The target was peptide deformylase, with the sequence MIKEILLLGNYDLYRKSSPVEEKDIDLIKQTISNLHDTLIDFRKKYNAGRAIAAPQIGVFKRLIYMYIDEPLIFINPILTFPNKEMMEVMDDCMSFPDLLVKVKRFKNCTVTYKDMNFKENSIKFEGDLSELIQHEYDHLDGILATMRAIDSKSFYFKNSV

The starting binder had the sequence MRGWNLRQWQRYRRTLVRAYRYAAREARENGDEMMRLQAALLHVAIGYVDMKIAETRAREAAQ

Backbone model:
């Protein structure tokens, strides 16, 4: 089912999400279906959107759905950073499609997570995908890209001349 | 947000104003620098939504 995406200004976006437990699996299966439908609908409308976090549709569980070439599901993800190399990027968010935020992100990260069988997996991300997973991970802690803005002049709206 | 009518934009403007008032109050009363940043963002976002309201009014008036 396509769900309403929580938008900037909704304080539920600042909530810290709870860990997924094995007993939650039926909820998680339904949530993943809803995240998929919502992401694909957004992609059709905006020609953008590669991942979505469960709190963005009002499910406050530590769950990220990514779909670039094939579905990838991150249950209870943890990020680690092999070094402190940073990059300056223009972050966007489905919670306000017309906003770009200038932020600094780690160029490299490793995500450790549970798959749908609750088995531990690890992926190394670099560059653009490192930005993507850091952005989605932050939603699980109620952190928006706007909170990581370099300064108060780091907000850019489309058609804001 | 793409394809929103006037009522949808006006409803969202009210949400942003409420959020702005909260952030501005917290920044002022508690010296909260994060809330000062959020108030600055929300101020700009309200300006953007006001532009979208004006555009939508013109479009709906032209039918």
């Amino acid at each position: 089912m396509i769900k309403e995406i929580l938008l900037l200004g909704n304080y539920d976006l600042y909530r810290k999400s709870s860990p997924v437990e094995e007993k939650d699996i039926d909820l998680i299966k339904q949530t993943i279906s809803n995240l998929h439908d919502t992401l694909i609908d957004f992609r059709k409308k905006y020609n953008a959107g590669r991942a979505i976090a469960a709190p963005q549709i009002g499910v406050f569980k530590r769950l990220i759905y990514m779909y670039i070439d094939e579905p990838l599901i991150f249950i209870n993800p943890i990020l680690t950073f092999p070094n402190k190399e940073m990059m300056e990027v223009m972050d966007d968010c489905m919670s306000f499609p017309d906003l770009l935020v200038k932020v600094k992100r780690f160029k490299n990260c490793t995500v450790t997570y549970k798959d749908m069988n609750f088995k531990e997996n690890s992926i190394k991300f670099e560059g653009d995908l490192s930005e993507l997973i850091q952005h989605e991970y932050d939603h699980l802690d109620g952190i928006l890209a706007t909170m990581r803005a370099i300064d108060s002049k780091s907000f850019y709206f489309k058609n804001s001349v | 947000m793409r394809g929103w009518n006037l009522r949808q934009w006006q409803r969202y403007r009210r949400t942003l104003v409420r959020a702005y008032r909260y952030a501005a109050r917290e920044a002022r009363e508690n010296g909260d620098e994060m809330m000062r940043l959020q108030a600055a963002l929300l101020h700009v976002a309200i300006g953007y939504v006001d532009m979208k309201i004006a555009e939508t009014r013109a479009r709906e008036a032209a039918q």

None of these binders was made or assayed, so every structure and binding effect is a prediction.

Carrying Y to L at position 12, the first mutant was predicted to bind far more weakly than the parent sequence. Y12, in the binder's first helix, had rested against target L7 and hydrogen-bonded to the backbone of L8. Leucine cannot make that side-chain bond, which may explain why no reliable pose emerged.

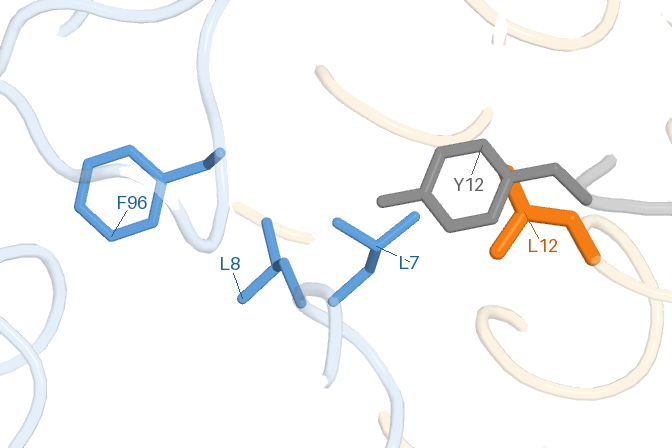
Y to L at position 12 near target L7, L8 and F96, with the old side chain gray, the new one orange and target residues blue. In every panel, a dashed line is a polar contact in that particular model; the text counts only contacts that most of the models share.

For the mutant with A to T at position 40, L to K at 42 and K to L at 52, binding was expected to be much weaker. Its placement was uncertain. These second-helix sites had at most grazed target S152 and D98, so their contacts did not explain the loss.

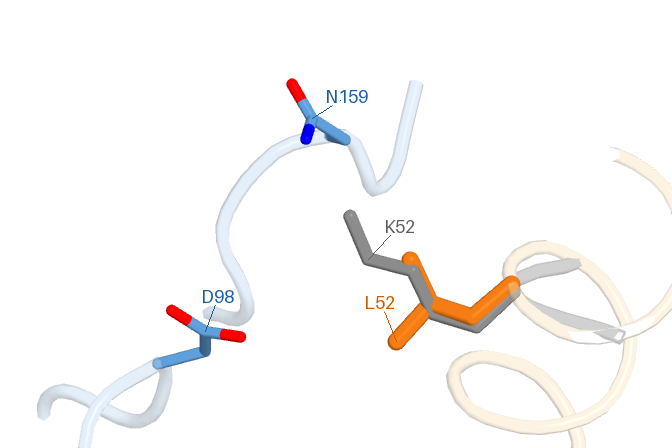
K to L at position 52, overlaid on the parent pose, near target D98 and N159.

With V to A at position 44, predicted binding improved, and this mutant became the parent sequence. Both side chains lay against target F157. Alanine's methyl group probably let the second helix settle more comfortably against that ring.

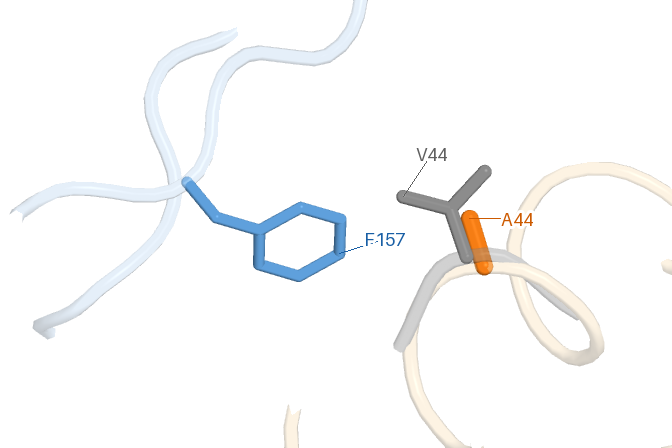
V to A at position 44 beside target F157.

The edit L to Y at position 41 gave a far worse binder in the prediction. Tyrosine kept leucine's contacts with target L8, L99, T146 and F155 and added F96 and F157. However, binder L37 left target F155, binder A45 left F157, and binder Q38 traded its hydrogen bond to the T146 backbone for one to Y14. The bulky ring seemed to dislodge its neighbors.

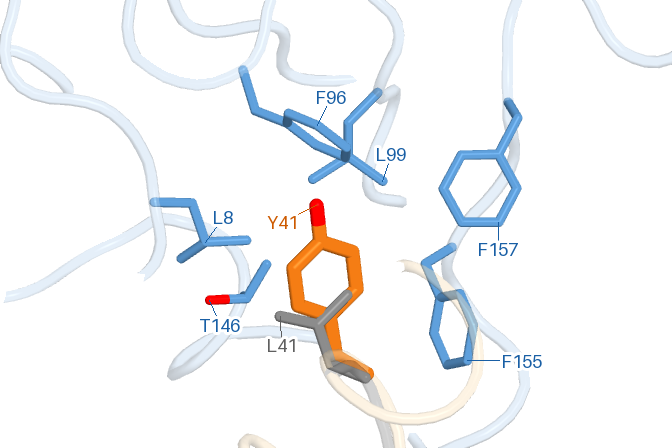
L to Y at position 41 among target L8, F96, L99, T146, F155 and F157.

Following R to H at position 2, A to V at 19 and K to R at 52, the modelled complex was much less stable and had no dependable pose. Binder R2 had engaged target Y46 and the K45 backbone, while A19 sat against target G9. Shortening the former or enlarging the latter could have hurt.

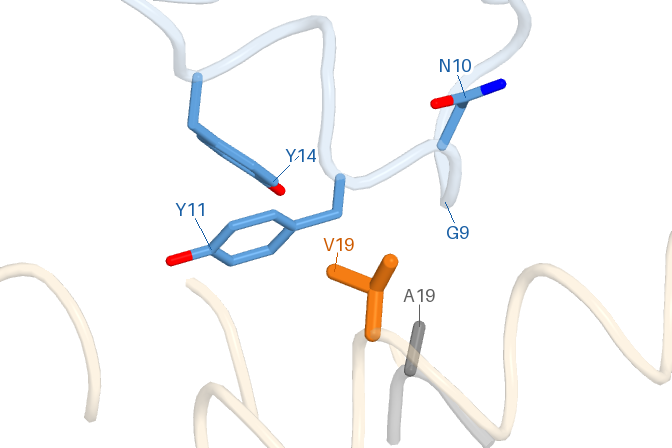
A to V at position 19 near target G9, Y11 and Y14.

When the binder took on Y to V at position 12, Q to I at 38 and A to W at 45, a large loss of binding was predicted. No convincing pose remained. The edits removed groups that had hydrogen-bonded to target L8 and T146 and put a rigid ring where alanine had met F157.

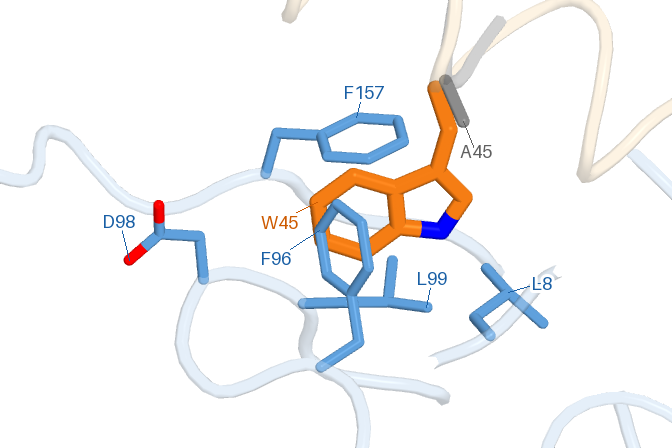
A to W at position 45, overlaid on the parent pose, near target L8, F96 and F157.

Carrying Q to Y at position 38, L to Y at 41 and A to D at 44, the binder had a far weaker computed interaction and no secure placement. Y41 had already been costly alone, and aspartate was probably a poor partner for nonpolar target F157.

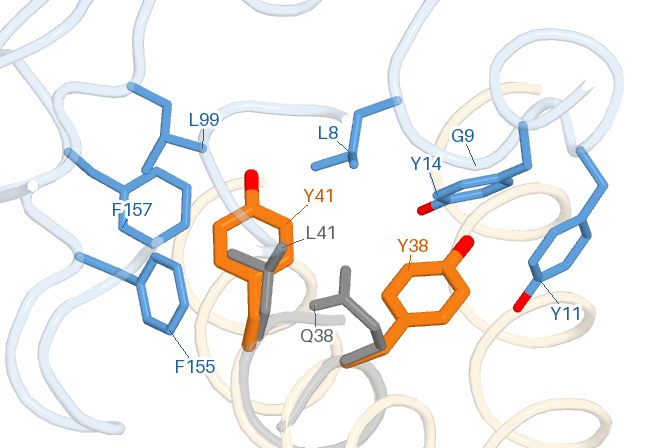
Q to Y at position 38 and L to Y at 41, overlaid on the parent pose, near target L8, Y14 and F155.

For M to L at position 1, A to L at 19 and L to K at 42, expected binding fell sharply, leaving the pose unresolved. Binder M1 had touched target P97, and L42 had brushed L8. Leucine may have crowded target G9, though no edit was isolated.

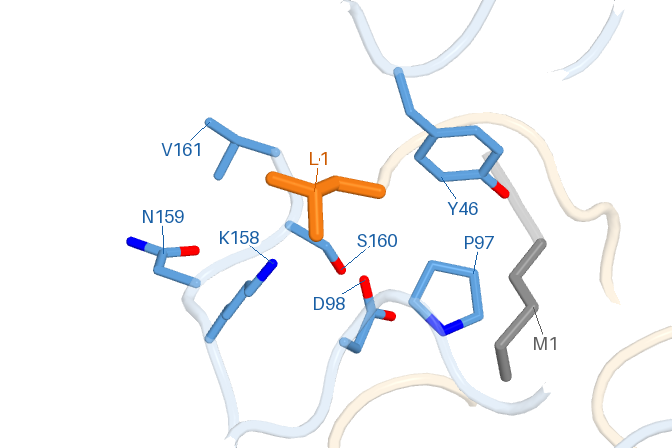
M to L at position 1, overlaid on the parent pose, near target Y46 and P97.

With R to Y at position 2, L to K at 37 and A to P at 45, predicted binding deteriorated greatly. The binder shifted: Y2 had no lasting contact, K37 only grazed target A149 where leucine had covered S152 and F155, and P45 met F155 instead of F157. Proline may also have distorted the helix.

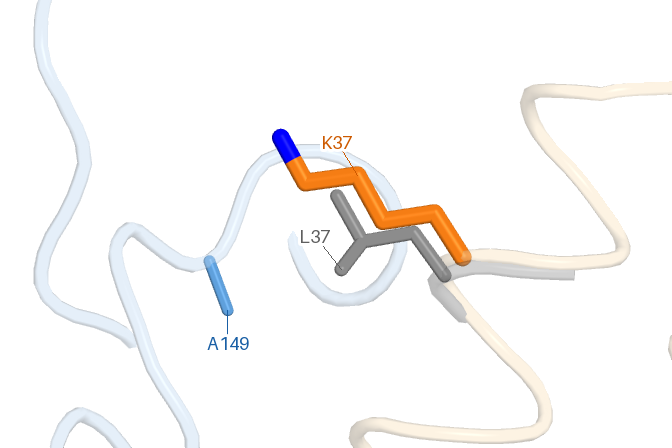
L to K at position 37 near target A149, with the parent overlaid on the new pose.

The edit R to H at position 18 left computed binding about the same, and the parent sequence was retained. Neither residue at this first-helix site touched the target consistently, which probably explained the tolerance.

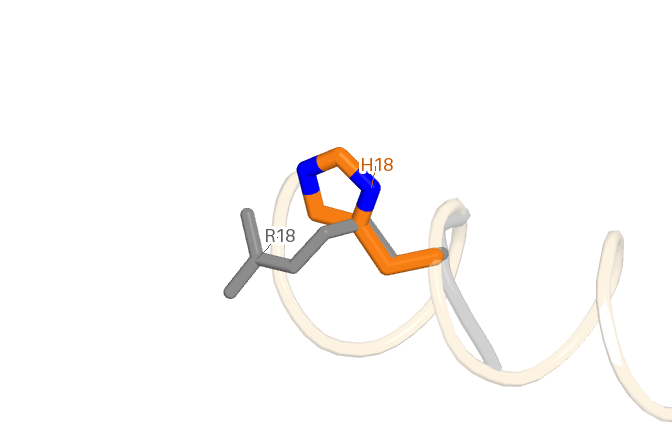
R to H at position 18, with no target residue close enough to draw.

Following R to E at position 2, Y to V at 12 and K to L at 52, the predicted complex was far less stable. The binder adopted another pose, with E2 and L52 disengaged and V12 against target F157. Losing the hydrogen bonds of binder R2 and Y12 plausibly freed it to move.

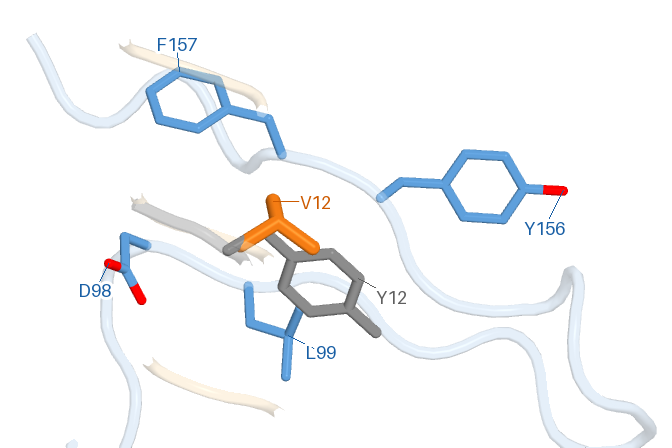
Y to V at position 12 near target D98 and F157, with the parent overlaid on the new pose.

Giving the binder R to I at position 2, A to S at 44 and Y to T at 48 brought a severe predicted loss of binding, with no trustworthy pose. Besides the removal of binder R2, threonine was probably too short to replace Y48, which had hydrogen-bonded to target D98 and leaned on F157.

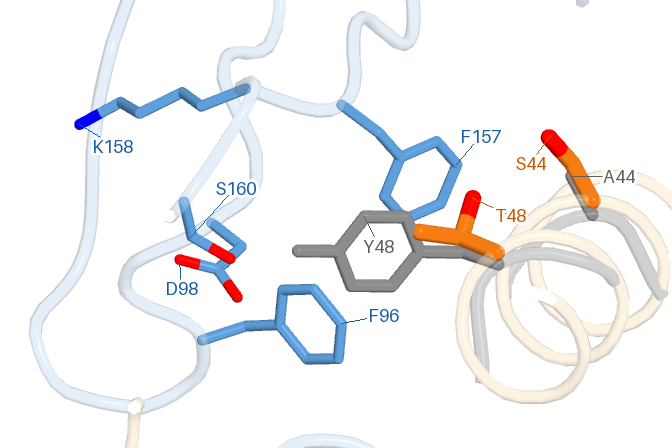
A to S at position 44 and Y to T at 48, overlaid on the parent pose, near target D98 and F157.

Carrying Y to F at position 22, M to Q at 34 and K to F at 52, the mutant was predicted to interact far more weakly and could not be placed reliably. Binder Y22 had contacted target Y11, and M34 had met M147. Polar glutamine may have suited that methionine poorly.

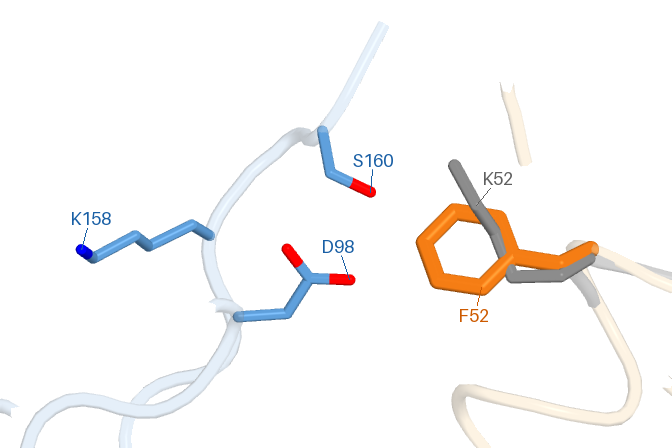
K to F at position 52, overlaid on the parent pose, near target D98, K158 and S160.

For R to Y at position 2, L to M at 16 and Y to K at 22, much weaker binding was expected, again without a clear pose. Binder L16 had only skimmed target L8 and G9, making the loss of R2 or of the ring against target Y11 the likelier cause.

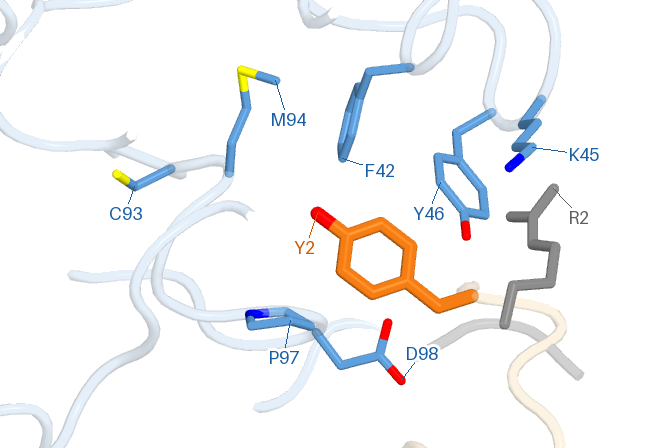
R to Y at position 2 near target K45, Y46 and P97.

With W to Q at position 4 and A to M at both 19 and 23, modelled binding worsened greatly and the pose became uncertain. Binder A23 had made no regular contact. Glutamine removed the ring covering target L7, and M19 may have been too large beside G9.

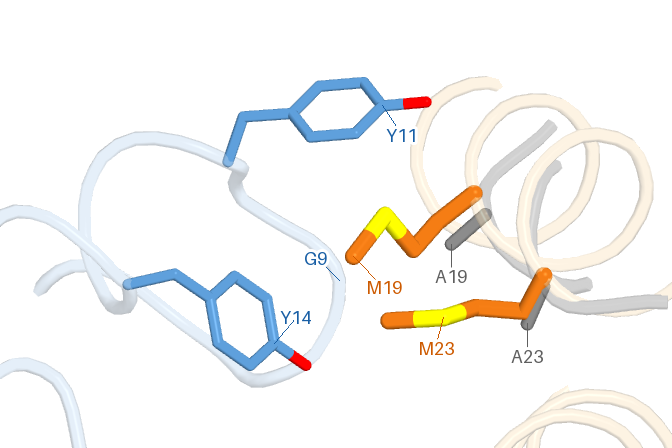
A to M at positions 19 and 23 near target G9, Y11 and Y14.

The edits L to I at position 37, A to L at 44 and Y to R at 48 produced a much poorer predicted binder. I37 kept target F155 but lost S152, and L44 scarcely reached F157. R48 stayed against F157 but, despite its positive charge, bonded to the target K158 backbone instead of D98. Binder A45 also left F157, suggesting a less snug helix.

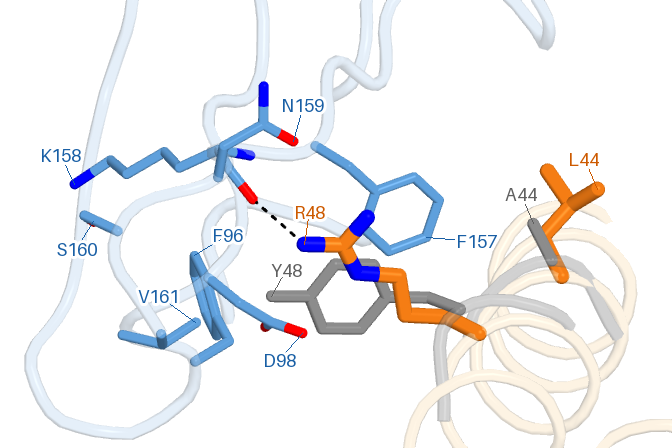
A to L at position 44 and Y to R at 48 near target D98, F157 and K158.

Following M to K at position 1, M to A at 34 and Y to W at 48, the computed complex was much less stable, with no settled pose. The edits altered nonpolar contacts with target P97 and M147 and removed the hydroxyl that had bonded to D98; any of these could have mattered.

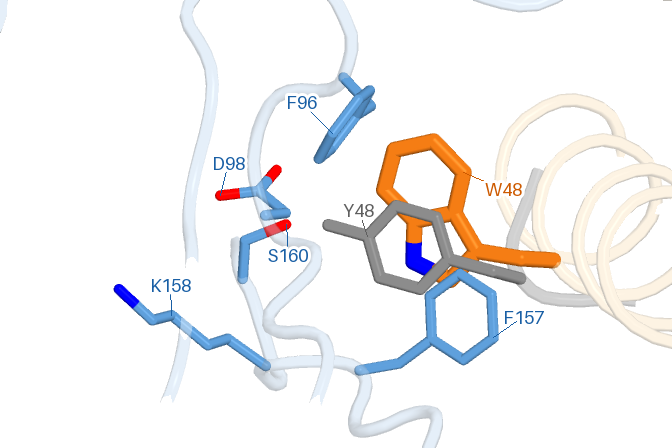
Y to W at position 48 near target F96, D98 and F157.

When the binder took on D to S at position 32, L to G at 41 and A to M at 45, a large gain in binding was predicted, and this mutant became the parent sequence. Loop position 32 stayed clear of the target. G41 gave up leucine's packing and only brushed target F155, whereas M45 reached beyond F157 to L8 and F96. Binder L37 moved off S152 and F155, while Y22 gained target Y14 and M34 gained I143. Glycine may have made room for flexible methionine to fill the hydrophobic patch, but the edits were never separated.

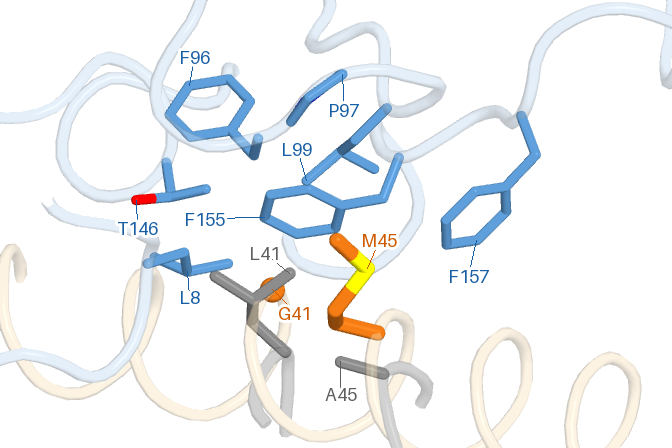
L to G at position 41 and A to M at 45 among target L8, F96, F155 and F157.

Carrying Y to W at position 12, M to W at 34 and L to W at 37, the mutant had a far weaker predicted interaction. The tryptophans preserved the earlier contacts, including those with target L8, I143 and M147, and W37 added S152. Yet binder R2 lost its hold on target Y46 and binder A40 left S152, so the extra bulk perhaps unseated other parts of the interface.

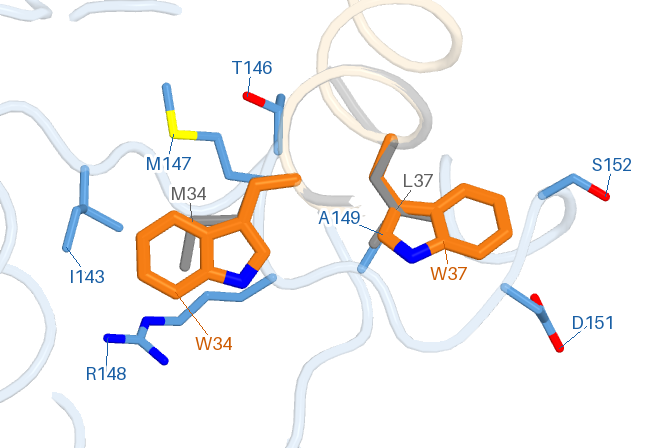
M to W at position 34 and L to W at 37 near target I143, M147 and S152.

The best design combined D to S at position 32, L to G at 41, V to A at 44 and A to M at 45. It was predicted to bind far better than the start, through a confidently modelled interface, and had the sequence MRGWNLRQWQRYRRTLVRAYRYAAREARENGSEMMRLQAAGLHAMIGYVDMKIAETRAREAAQ

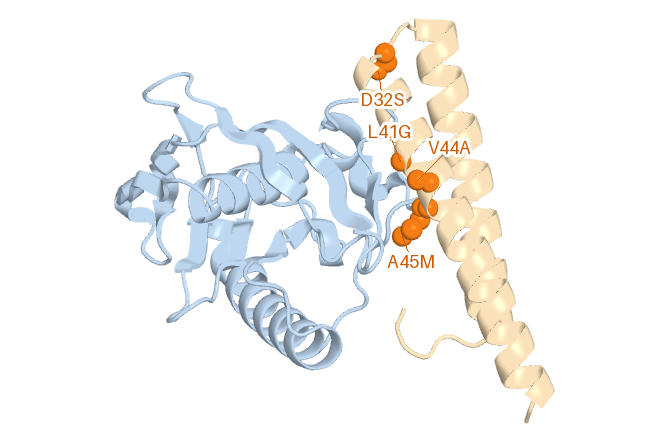
The final complex, with the target pale blue, the binder pale orange and side chains differing from the start as orange spheres.

The predictions favored a close fit to the target's hydrophobic patch of L8, F96, F155 and F157: small alanine at binder position 44, and glycine at 41 together with methionine at 45. Binder Y12 supplied a hydrogen bond to the target L8 backbone, and Y48 bonded to D98 while covering F157. The favored design also kept M1 and W4 against target L7, R2 at K45 and Y46, small A19 at G9, Y22 at Y11 and Y14, nonpolar M34 and L37 at M147, and polar Q38 at Y14 and T146, although these residues and Y48 were changed only in combination. The predictions argued most directly against leucine at position 12 and tyrosine at 41, and more tentatively against enlarging 19 or 44, replacing R2 or introducing several tryptophans together.